Fitting an antibody to a loop on a Frankia J domain

How does an antibody grip a surface that offers so little to bury? The site on this target, a J domain-containing protein from an unclassified Frankia, is a loop of mostly small residues between helices that carry several arginines. Each polar group covered there gives up water and needs a partner in return. Every structure and binding outcome here is computed, and none comes from measurement.

The target sequence is: MTTDHNLYPVLGVDPSASGRQITRAHRTLMRRHHPDTRMPARQAAQSNHDHDAALRQVVAAYAVLRDPRRRADYEGFR

The starting antibody Fv is: VH: QVQLQQSGPELVKPGVSVKISCKASGYTFTDYFMYWVKQRPGQGLEWIGWIDAYIGVTKYNEKFKGKATLTADTSSSTASMQLSSLTSEDSAVYFCARLGSPKRSYWGQGTSVTVSS VL: DIVLTQSPASLAVSLGQRATISCRASESLLDDGVNWLNWYQQKPGQPPKLLIYRASNLASGIPARFSGSGSRTDFTLTINPVEADDVATYYCQQNVDDVSTFGSGTKLEIK

A model of the two together, with the target as the first chain:
Amino acid sequence: MTTDHNLYPVLGVDPSASGRQITRAHRTLMRRHHPDTRMPARQAAQSNHDHDAALRQVVAAYAVLRDPRRRADYEGFR
Amino acid sequence: QVQLQQSGPELVKPGVSVKISCKASGYTFTDYFMYWVKQRPGQGLEWIGWIDAYIGVTKYNEKFKGKATLTADTSSSTASMQLSSLTSEDSAVYFCARLGSPKRSYWGQGTSVTVSS
Amino acid sequence: DIVLTQSPASLAVSLGQRATISCRASESLLDDGVNWLNWYQQKPGQPPKLLIYRASNLASGIPARFSGSGSRTDFTLTINPVEADDVATYYCQQNVDDVSTFGSGTKLEIK
Repeated sequence: MTTDHNLYPVLGVDPSASGRQITRAHRTLMRRHHPDTRMPARQAAQSNHDHDAALRQVVAAYAVLRDPRRRADYEGFR
Repeated sequence: QVQLQQSGPELVKPGVSVKISCKASGYTFTDYFMYWVKQRPGQGLEWIGWIDAYIGVTKYNEKFKGKATLTADTSSSTASMQLSSLTSEDSAVYFCARLGSPKRSYWGQGTSVTVSS
Repeated sequence: DIVLTQSPASLAVSLGQRATISCRASESLLDDGVNWLNWYQQKPGQPPKLLIYRASNLASGIPARFSGSGSRTDFTLTINPVEADDVATYYCQQNVDDVSTFGSGTKLEIK
């Protein structure tokens, strides 16, 4: 890995977050950025490109942090 | 080393607002939430809320909605809390805290707010 | 909000004896096989200090005479043996969800 990216800010959770907090944060961010559920661009501060970029980052971070083994490996690697 | 340096004590009149600052050093400010805690004299700890220092998203204890406003300035690594419409019930010591590390907590020294008529 | 009820509100313990402090949660703090309950010590005029994290793990620099146990809704902080430096107020705190709460506190005195 060429960049040691901190995944916790991507989900908007503290590094002490529980699995419950991680799951809720993921659900909230998916709703905010997903094309089917996001606010129309004129009502939101973000453009469609910004939403799509955020969505990709959220999906990637969640894939690591939702799994206790992958999360432990990520925390140990850091 | 991690330090949270809070602004000095405040002696204020009822009905005004006060802003307490918490300057962080020794870590990446945007990596952790900042928590705010109230403690009235001789009383327990009461959670006010937290702020995500990266994007400014907040969560408040319902009791403090409308009373406390949390902000964060990433350029100065400073979290702030504004307390509005002060009454004697707001007289307390207020702490900022970084509680994200499992093995250690980091706390500011506390800011005493005294609301006098 | 999850209410944390501590008992007793205060206790006096002889030096060298065991102190036992209870924290009961209004809902389970178990999530992902972890109990999201912490214990803090606060001495007069000081900010709180973390003692135990995730119910049973000793925080950095905390002596082994402090221990935590329990699961789901019932948790215990044990100090054995009690030393003079342990005069303080002890708080449990939960962070299983976005809304954090503290217990009411237990004041420990030496008798």

Antibody residues carry H: for the heavy chain or L: for the light chain, numbered sequentially along each chain, and target residues have no prefix. Each design is made from, and compared with, the template, meaning the best design so far. The starting Fv is the first template.

The first design makes the edit H:G100K in CDR-H3, where the glycine's backbone hydrogen-bonds to D14 and to the backbone of S16. Predicted binding is far weaker, and the edit is dropped. The complex cannot be modelled with confidence. A plausible reason is that a backbone lying this close to the target leaves no room for lysine.

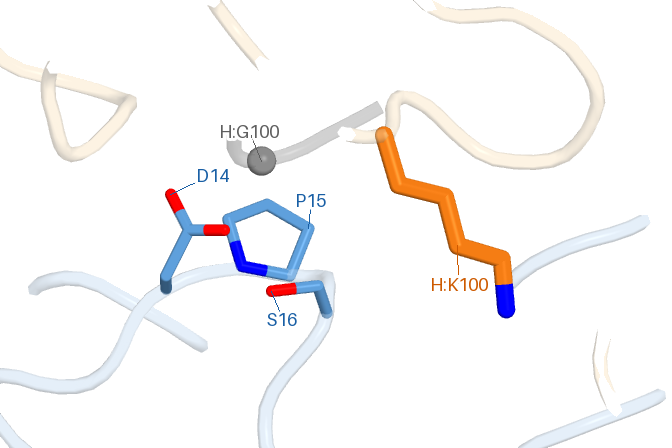
H:G100K beside D14, P15 and S16, with the old residue in gray, the new one in orange and the target's residues in blue. Here and below, any dashes link polar atoms that lie close in one sampled model; a bond that most other predictions lack is treated as absent in the text.

Next comes H:Y32K in CDR-H1, replacing a tyrosine that rests against P15. This design is greatly inferior by the score and is set aside. No reliable pose emerges, but aromatic rings stack well on proline, and a flexible, charged chain is probably a poor substitute.

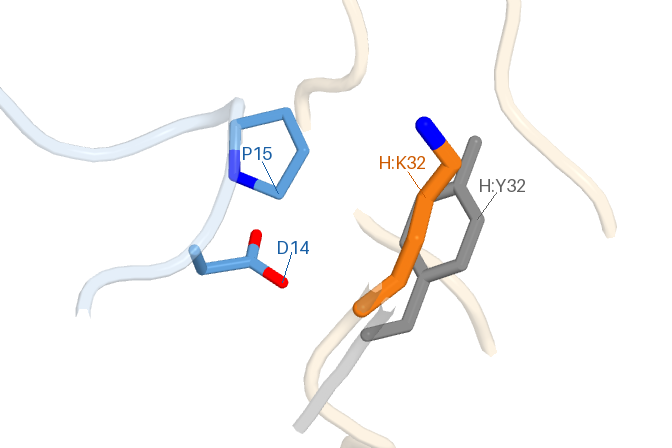
H:Y32K with target residues D14 and P15.

In CDR-L3, L:D97R replaces an aspartate that forms a salt bridge with R24 and a backbone hydrogen bond to Q21. Predicted binding weakens, so the aspartate stays. The pose is uncertain, though placing a positive charge near R20 and R24 would be expected to cause repulsion.

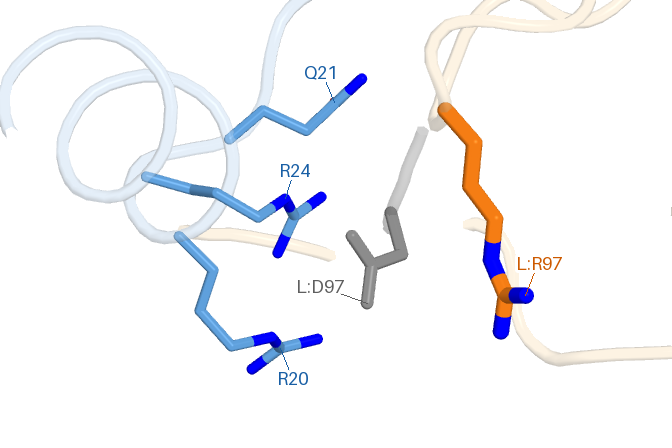
L:D97R near R20, Q21 and R24.

H:G100A adds just a methyl group to the glycine whose backbone bonds to D14 and S16. The result is inferior by the score, and the template stands. Alanine loses those bonds and only grazes S16. Elsewhere H:Y54 leaves P9, while L:R54 gains a salt bridge with E75. Taken with the lysine result, this suggests that even a small side chain disturbs the close approach of this loop.

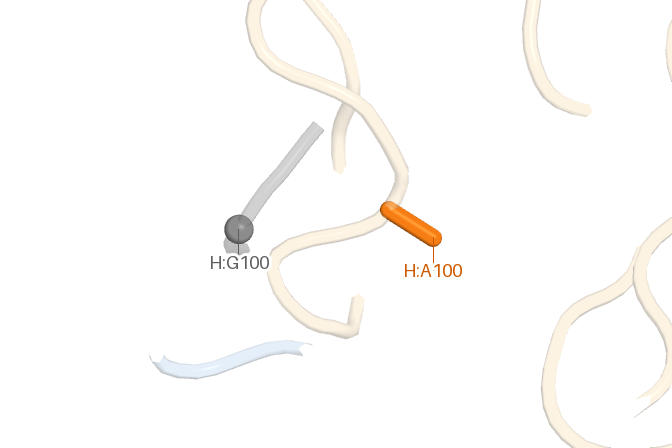
H:G100A, with the old binder laid onto the new pose and no target residue near enough to be drawn.

L:V96T alters a CDR-L3 valine that lies against R20 and hydrogen-bonds through its backbone to S18. Predicted binding is much weaker, and valine is kept. There is no trustworthy pose to inspect. Threonine has nearly the same shape, so the likely trouble is a hydroxyl where a nonpolar group fits better.

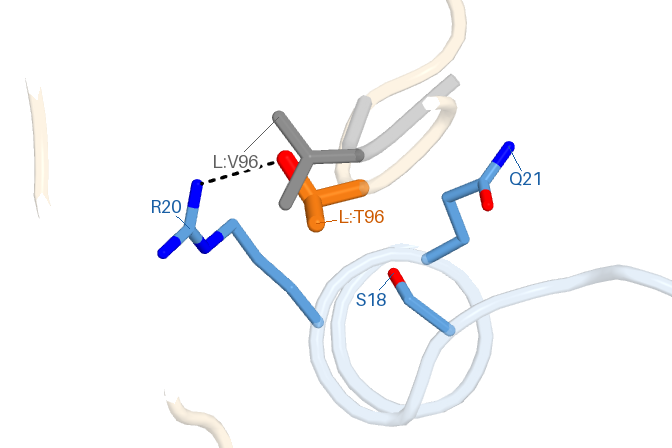
L:V96T with S18, R20 and Q21.

The following design combines H:D31N, H:F33N and L:D32Y. In the template, H:D31 hydrogen-bonds to N6, H:F33 covers G12, V13 and D14 with a backbone bond to D14, and L:D32 scarcely reaches G19. Predicted binding is stronger, and all three edits enter the template. H:N31 keeps the bond to N6. H:N33 stays against D14, keeps that backbone bond and adds a hydrogen bond to the backbone of G12, while L:Y32 packs against G19 and P68.

The surroundings adjust too. H:D52 meets G12, H:I55 meets L29 and the L:N95 backbone bonds to Q21, while the bonds from H:G100 to D14 and from L:D98 to Q21 disappear. Pairing an exposed backbone group and adding a ring against proline could both help, but no edit can be credited alone.

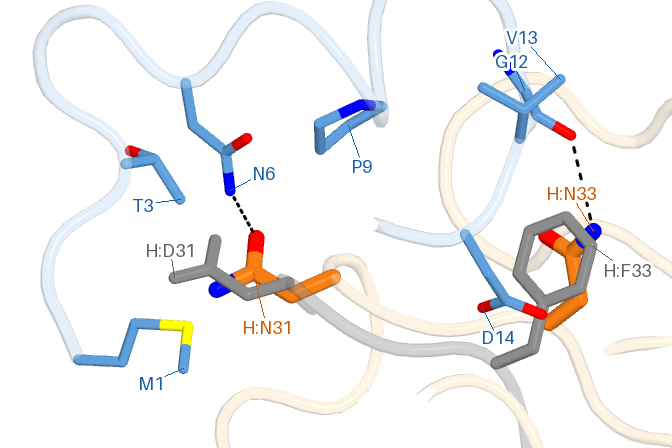
H:F33N and H:D31N among target residues that include N6, P9, G12, V13 and D14.

L:D31S shortens a CDR-L1 aspartate that sits against G19, hydrogen-bonds to the backbone of G19 and R20, and now also forms a salt bridge with R20. By the score the design is far inferior, and it is discarded. Its pose is too uncertain to read. G19 and R20 begin a helix, where free backbone NH groups welcome a carboxylate, and a short, neutral serine probably cannot fill that role.

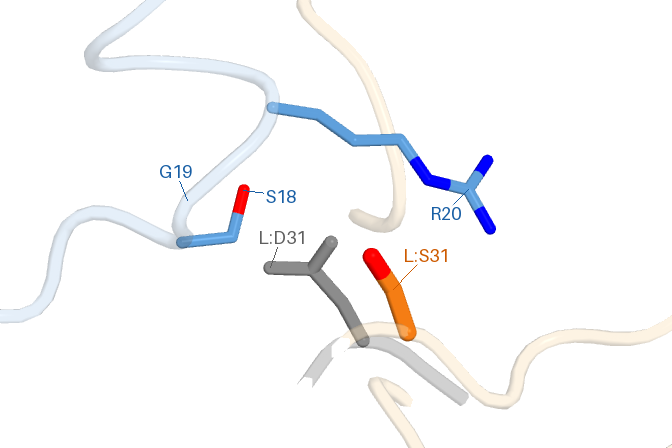
L:D31S laid onto the earlier design's pose, with S18, G19 and R20.

Also in CDR-L1, L:W36Y exchanges a tryptophan that spans S16, A17 and S18. Predicted binding comes out stronger, making this the new template. Tyrosine packs only against S18, but H:P102 now meets S16 and L:D31 meets S18, while L:N95 loses its bond to Q21. The smaller ring may let its neighbors settle onto the loop.

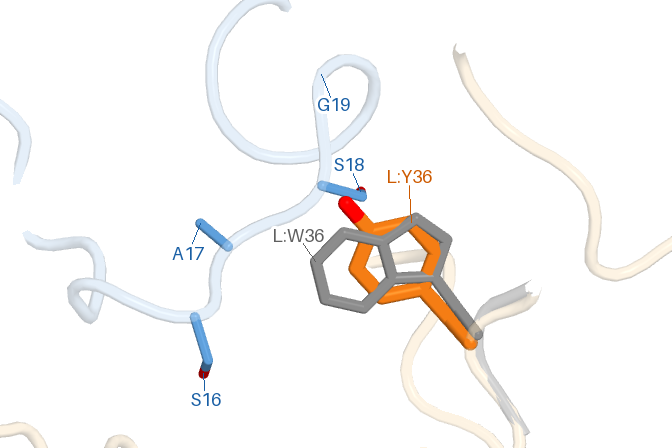
L:W36Y alongside S16, A17, S18 and G19.

H:D52A changes a CDR-H2 aspartate that lies against G12. The design is superior by the score, and the alanine is carried forward. It touches the same glycine, so the contacts do not explain the gain. Possibly a methyl group is cheaper to bury than a carboxylate with no partner on the target.

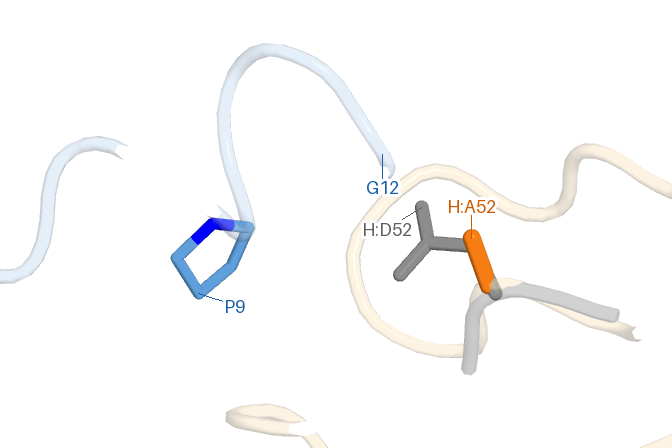
H:D52A with P9 and G12.

Further along CDR-H2, H:V57D replaces a valine that only brushes L29 and R32. Predicted binding is about the same, and the template keeps valine. The aspartate does form a salt bridge with R32, but at the rim of an interface such a pair may only repay the cost of displacing water.

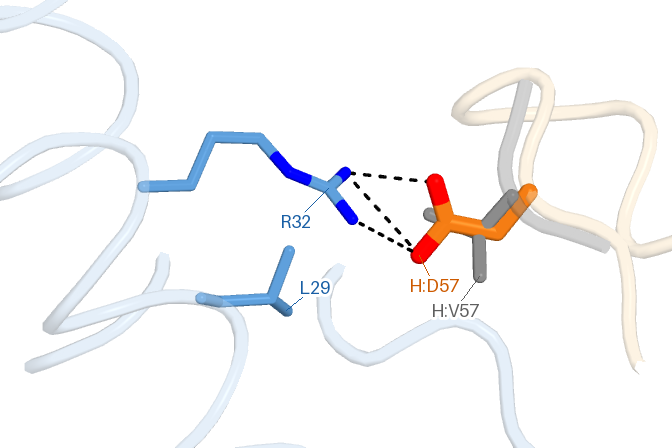
H:V57D near L29 and R32.

L:V96I enlarges the valine that packs on R20 and bonds through its backbone to S18. The design is level by the score and is not adopted. The S18 bond survives, while packing against R20 is lost, as is that of L:D31 against G19. Since isoleucine is tolerated and threonine was not, nonpolar character seems to matter more than exact size.

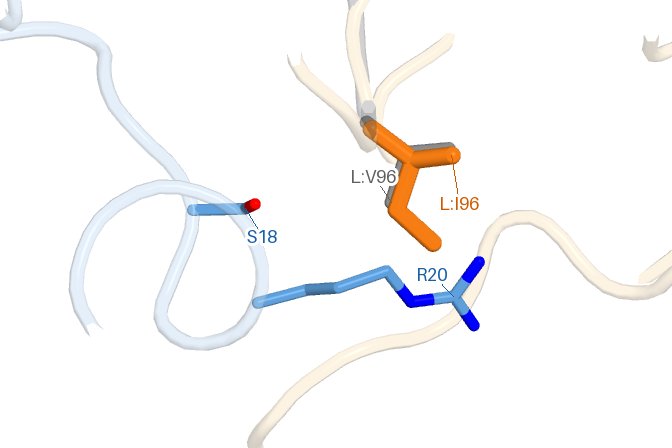
L:V96I with S18 and R20.

L:D97Q removes the charge from the aspartate that pairs with R24. Predicted binding hardly changes, so the template remains. The salt bridge goes, but the glutamine's backbone bonds to Q21, the backbones of L:S28 and L:L30 bond to R20, and L:D31 regains a salt bridge with R20. These may offset the loss. The earlier arginine therefore probably suffered from its positive charge more than from the missing bridge.

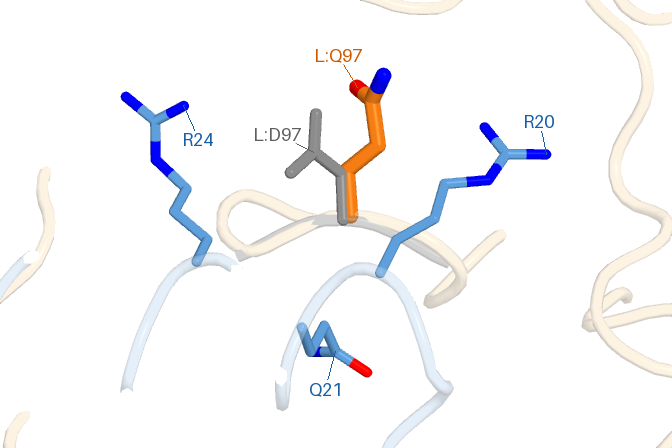
L:D97Q beside R20, Q21 and R24.

Another design joins L:L30Q, L:Y36F and L:D98E. The leucine grazes R20, the tyrosine packs on S18, and the aspartate forms a salt bridge with R24. The combination is comparable by the score, and none of it is retained. Glutamine still only skims R20, phenylalanine holds the S18 contact, and glutamate touches R24 without a salt bridge. Unless the effects cancel, neither the tyrosine hydroxyl nor this charge pair is essential.

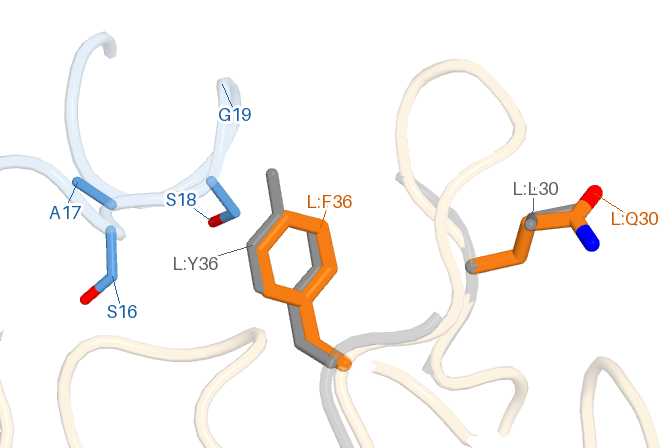
L:Y36F and L:L30Q, shown with S16, A17, S18 and G19.

L:D97Y puts a ring in place of the aspartate paired with R24. Predicted binding is essentially unchanged, and aspartate stays. Tyrosine packs against R20 and hydrogen-bonds to it, while the L:L30 backbone bond and L:D31 salt bridge to R20 appear again. Contact with one arginine apparently substitutes for contact with the other.

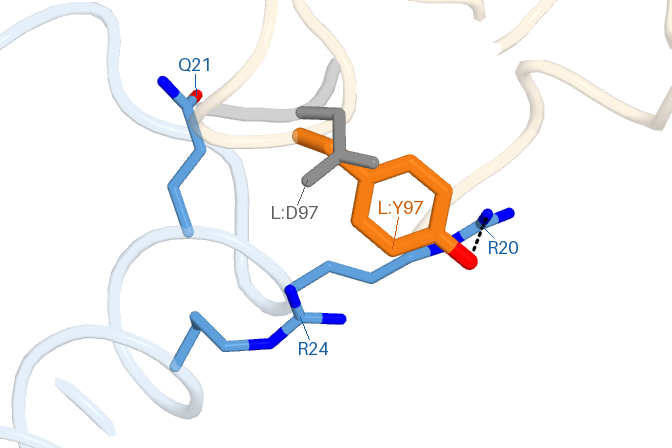
L:D97Y with R20, Q21 and R24.

H:L99Q, L:Y36I and L:D97H are then made together. The CDR-H3 leucine lightly touches S16, the tyrosine rests on S18, and the aspartate pairs with R24. Predicted binding is far weaker, and the edits are left behind. Glutamine grazes D14 and S16, isoleucine still meets S18, and histidine packs on R20. H:Y35 gains a hydrogen bond to D14, and L:L30 and L:D31 again engage R20, but H:G100 loses a backbone bond to S16. That loss, or the missing ring at L:36, could be responsible, though the edits cannot be separated.

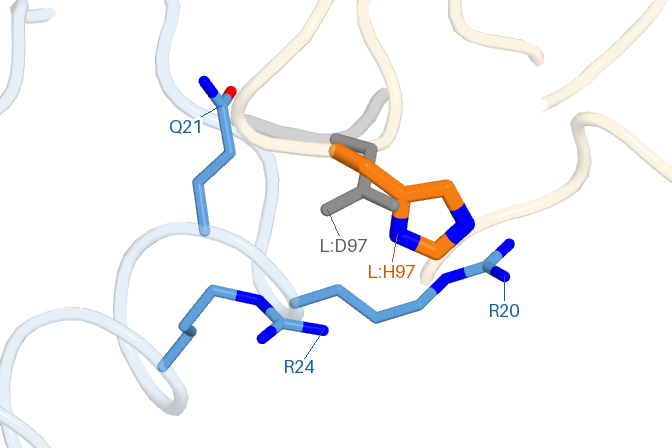
L:D97H near R20, Q21 and R24.

L:Y32D and L:Y36W restore starting residues and are combined with L:V96I. In the template, L:Y32 packs on G19 and P68, L:Y36 on S18, and L:V96 on R20 with its backbone bonded to S18. By the score the design is on a par with the template, which is kept. Aspartate just reaches P68, tryptophan covers A17 and S18, and isoleucine preserves the valine's contacts. L:D31 trades its contacts with S18 and G19 for a salt bridge with R20, and the backbones of L:N95 and L:D97 bond to Q21. The light chain seems to have alternative fits, so the value of its tyrosines may depend on their neighbors.

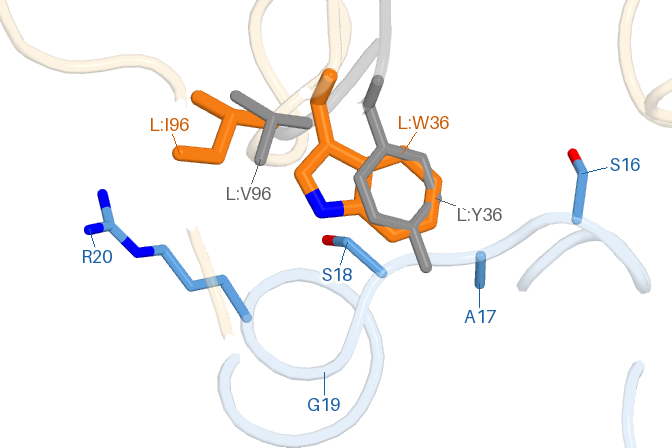
L:V96I and L:Y36W along the target from S16 to R20.

The best design overall carries H:D31N, H:F33N, H:D52A, L:D32Y and L:W36Y. Its predicted binding is far stronger than that of the starting Fv, and its interface is modelled with confidence.

Its sequence is: VH: QVQLQQSGPELVKPGVSVKISCKASGYTFTNYNMYWVKQRPGQGLEWIGWIAAYIGVTKYNEKFKGKATLTADTSSSTASMQLSSLTSEDSAVYFCARLGSPKRSYWGQGTSVTVSS VL: DIVLTQSPASLAVSLGQRATISCRASESLLDYGVNYLNWYQQKPGQPPKLLIYRASNLASGIPARFSGSGSRTDFTLTINPVEADDVATYYCQQNVDDVSTFGSGTKLEIK

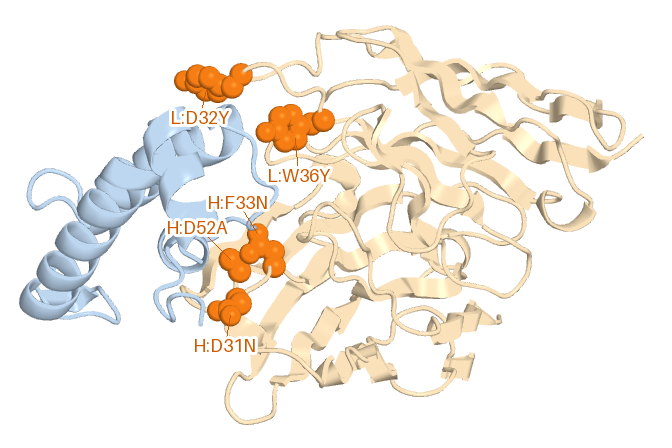
The whole final complex, with the target in pale blue, the binder in pale orange and side chains that differ from the start as orange spheres.

For this target, the predictions favor a close fit to the backbone running from G12 to R20. That means glycine at H:100 against S16, an aromatic ring at H:32 on P15, aspartate at L:31 at the start of the helix, and a nonpolar residue at L:96 beside S18 and R20. They also favor alanine over aspartate at H:52 and an aromatic at L:36, with tyrosine in the best design. Asparagines at H:31 and H:33 and tyrosine at L:32 are supported only as a group.

Salt bridges to R24 and R32 appear optional, and L:97 accepts glutamine or tyrosine as well as aspartate. The changes to avoid, according to these predictions, are a side chain at H:100, lysine at H:32, arginine at L:97, threonine at L:96 and serine at L:31.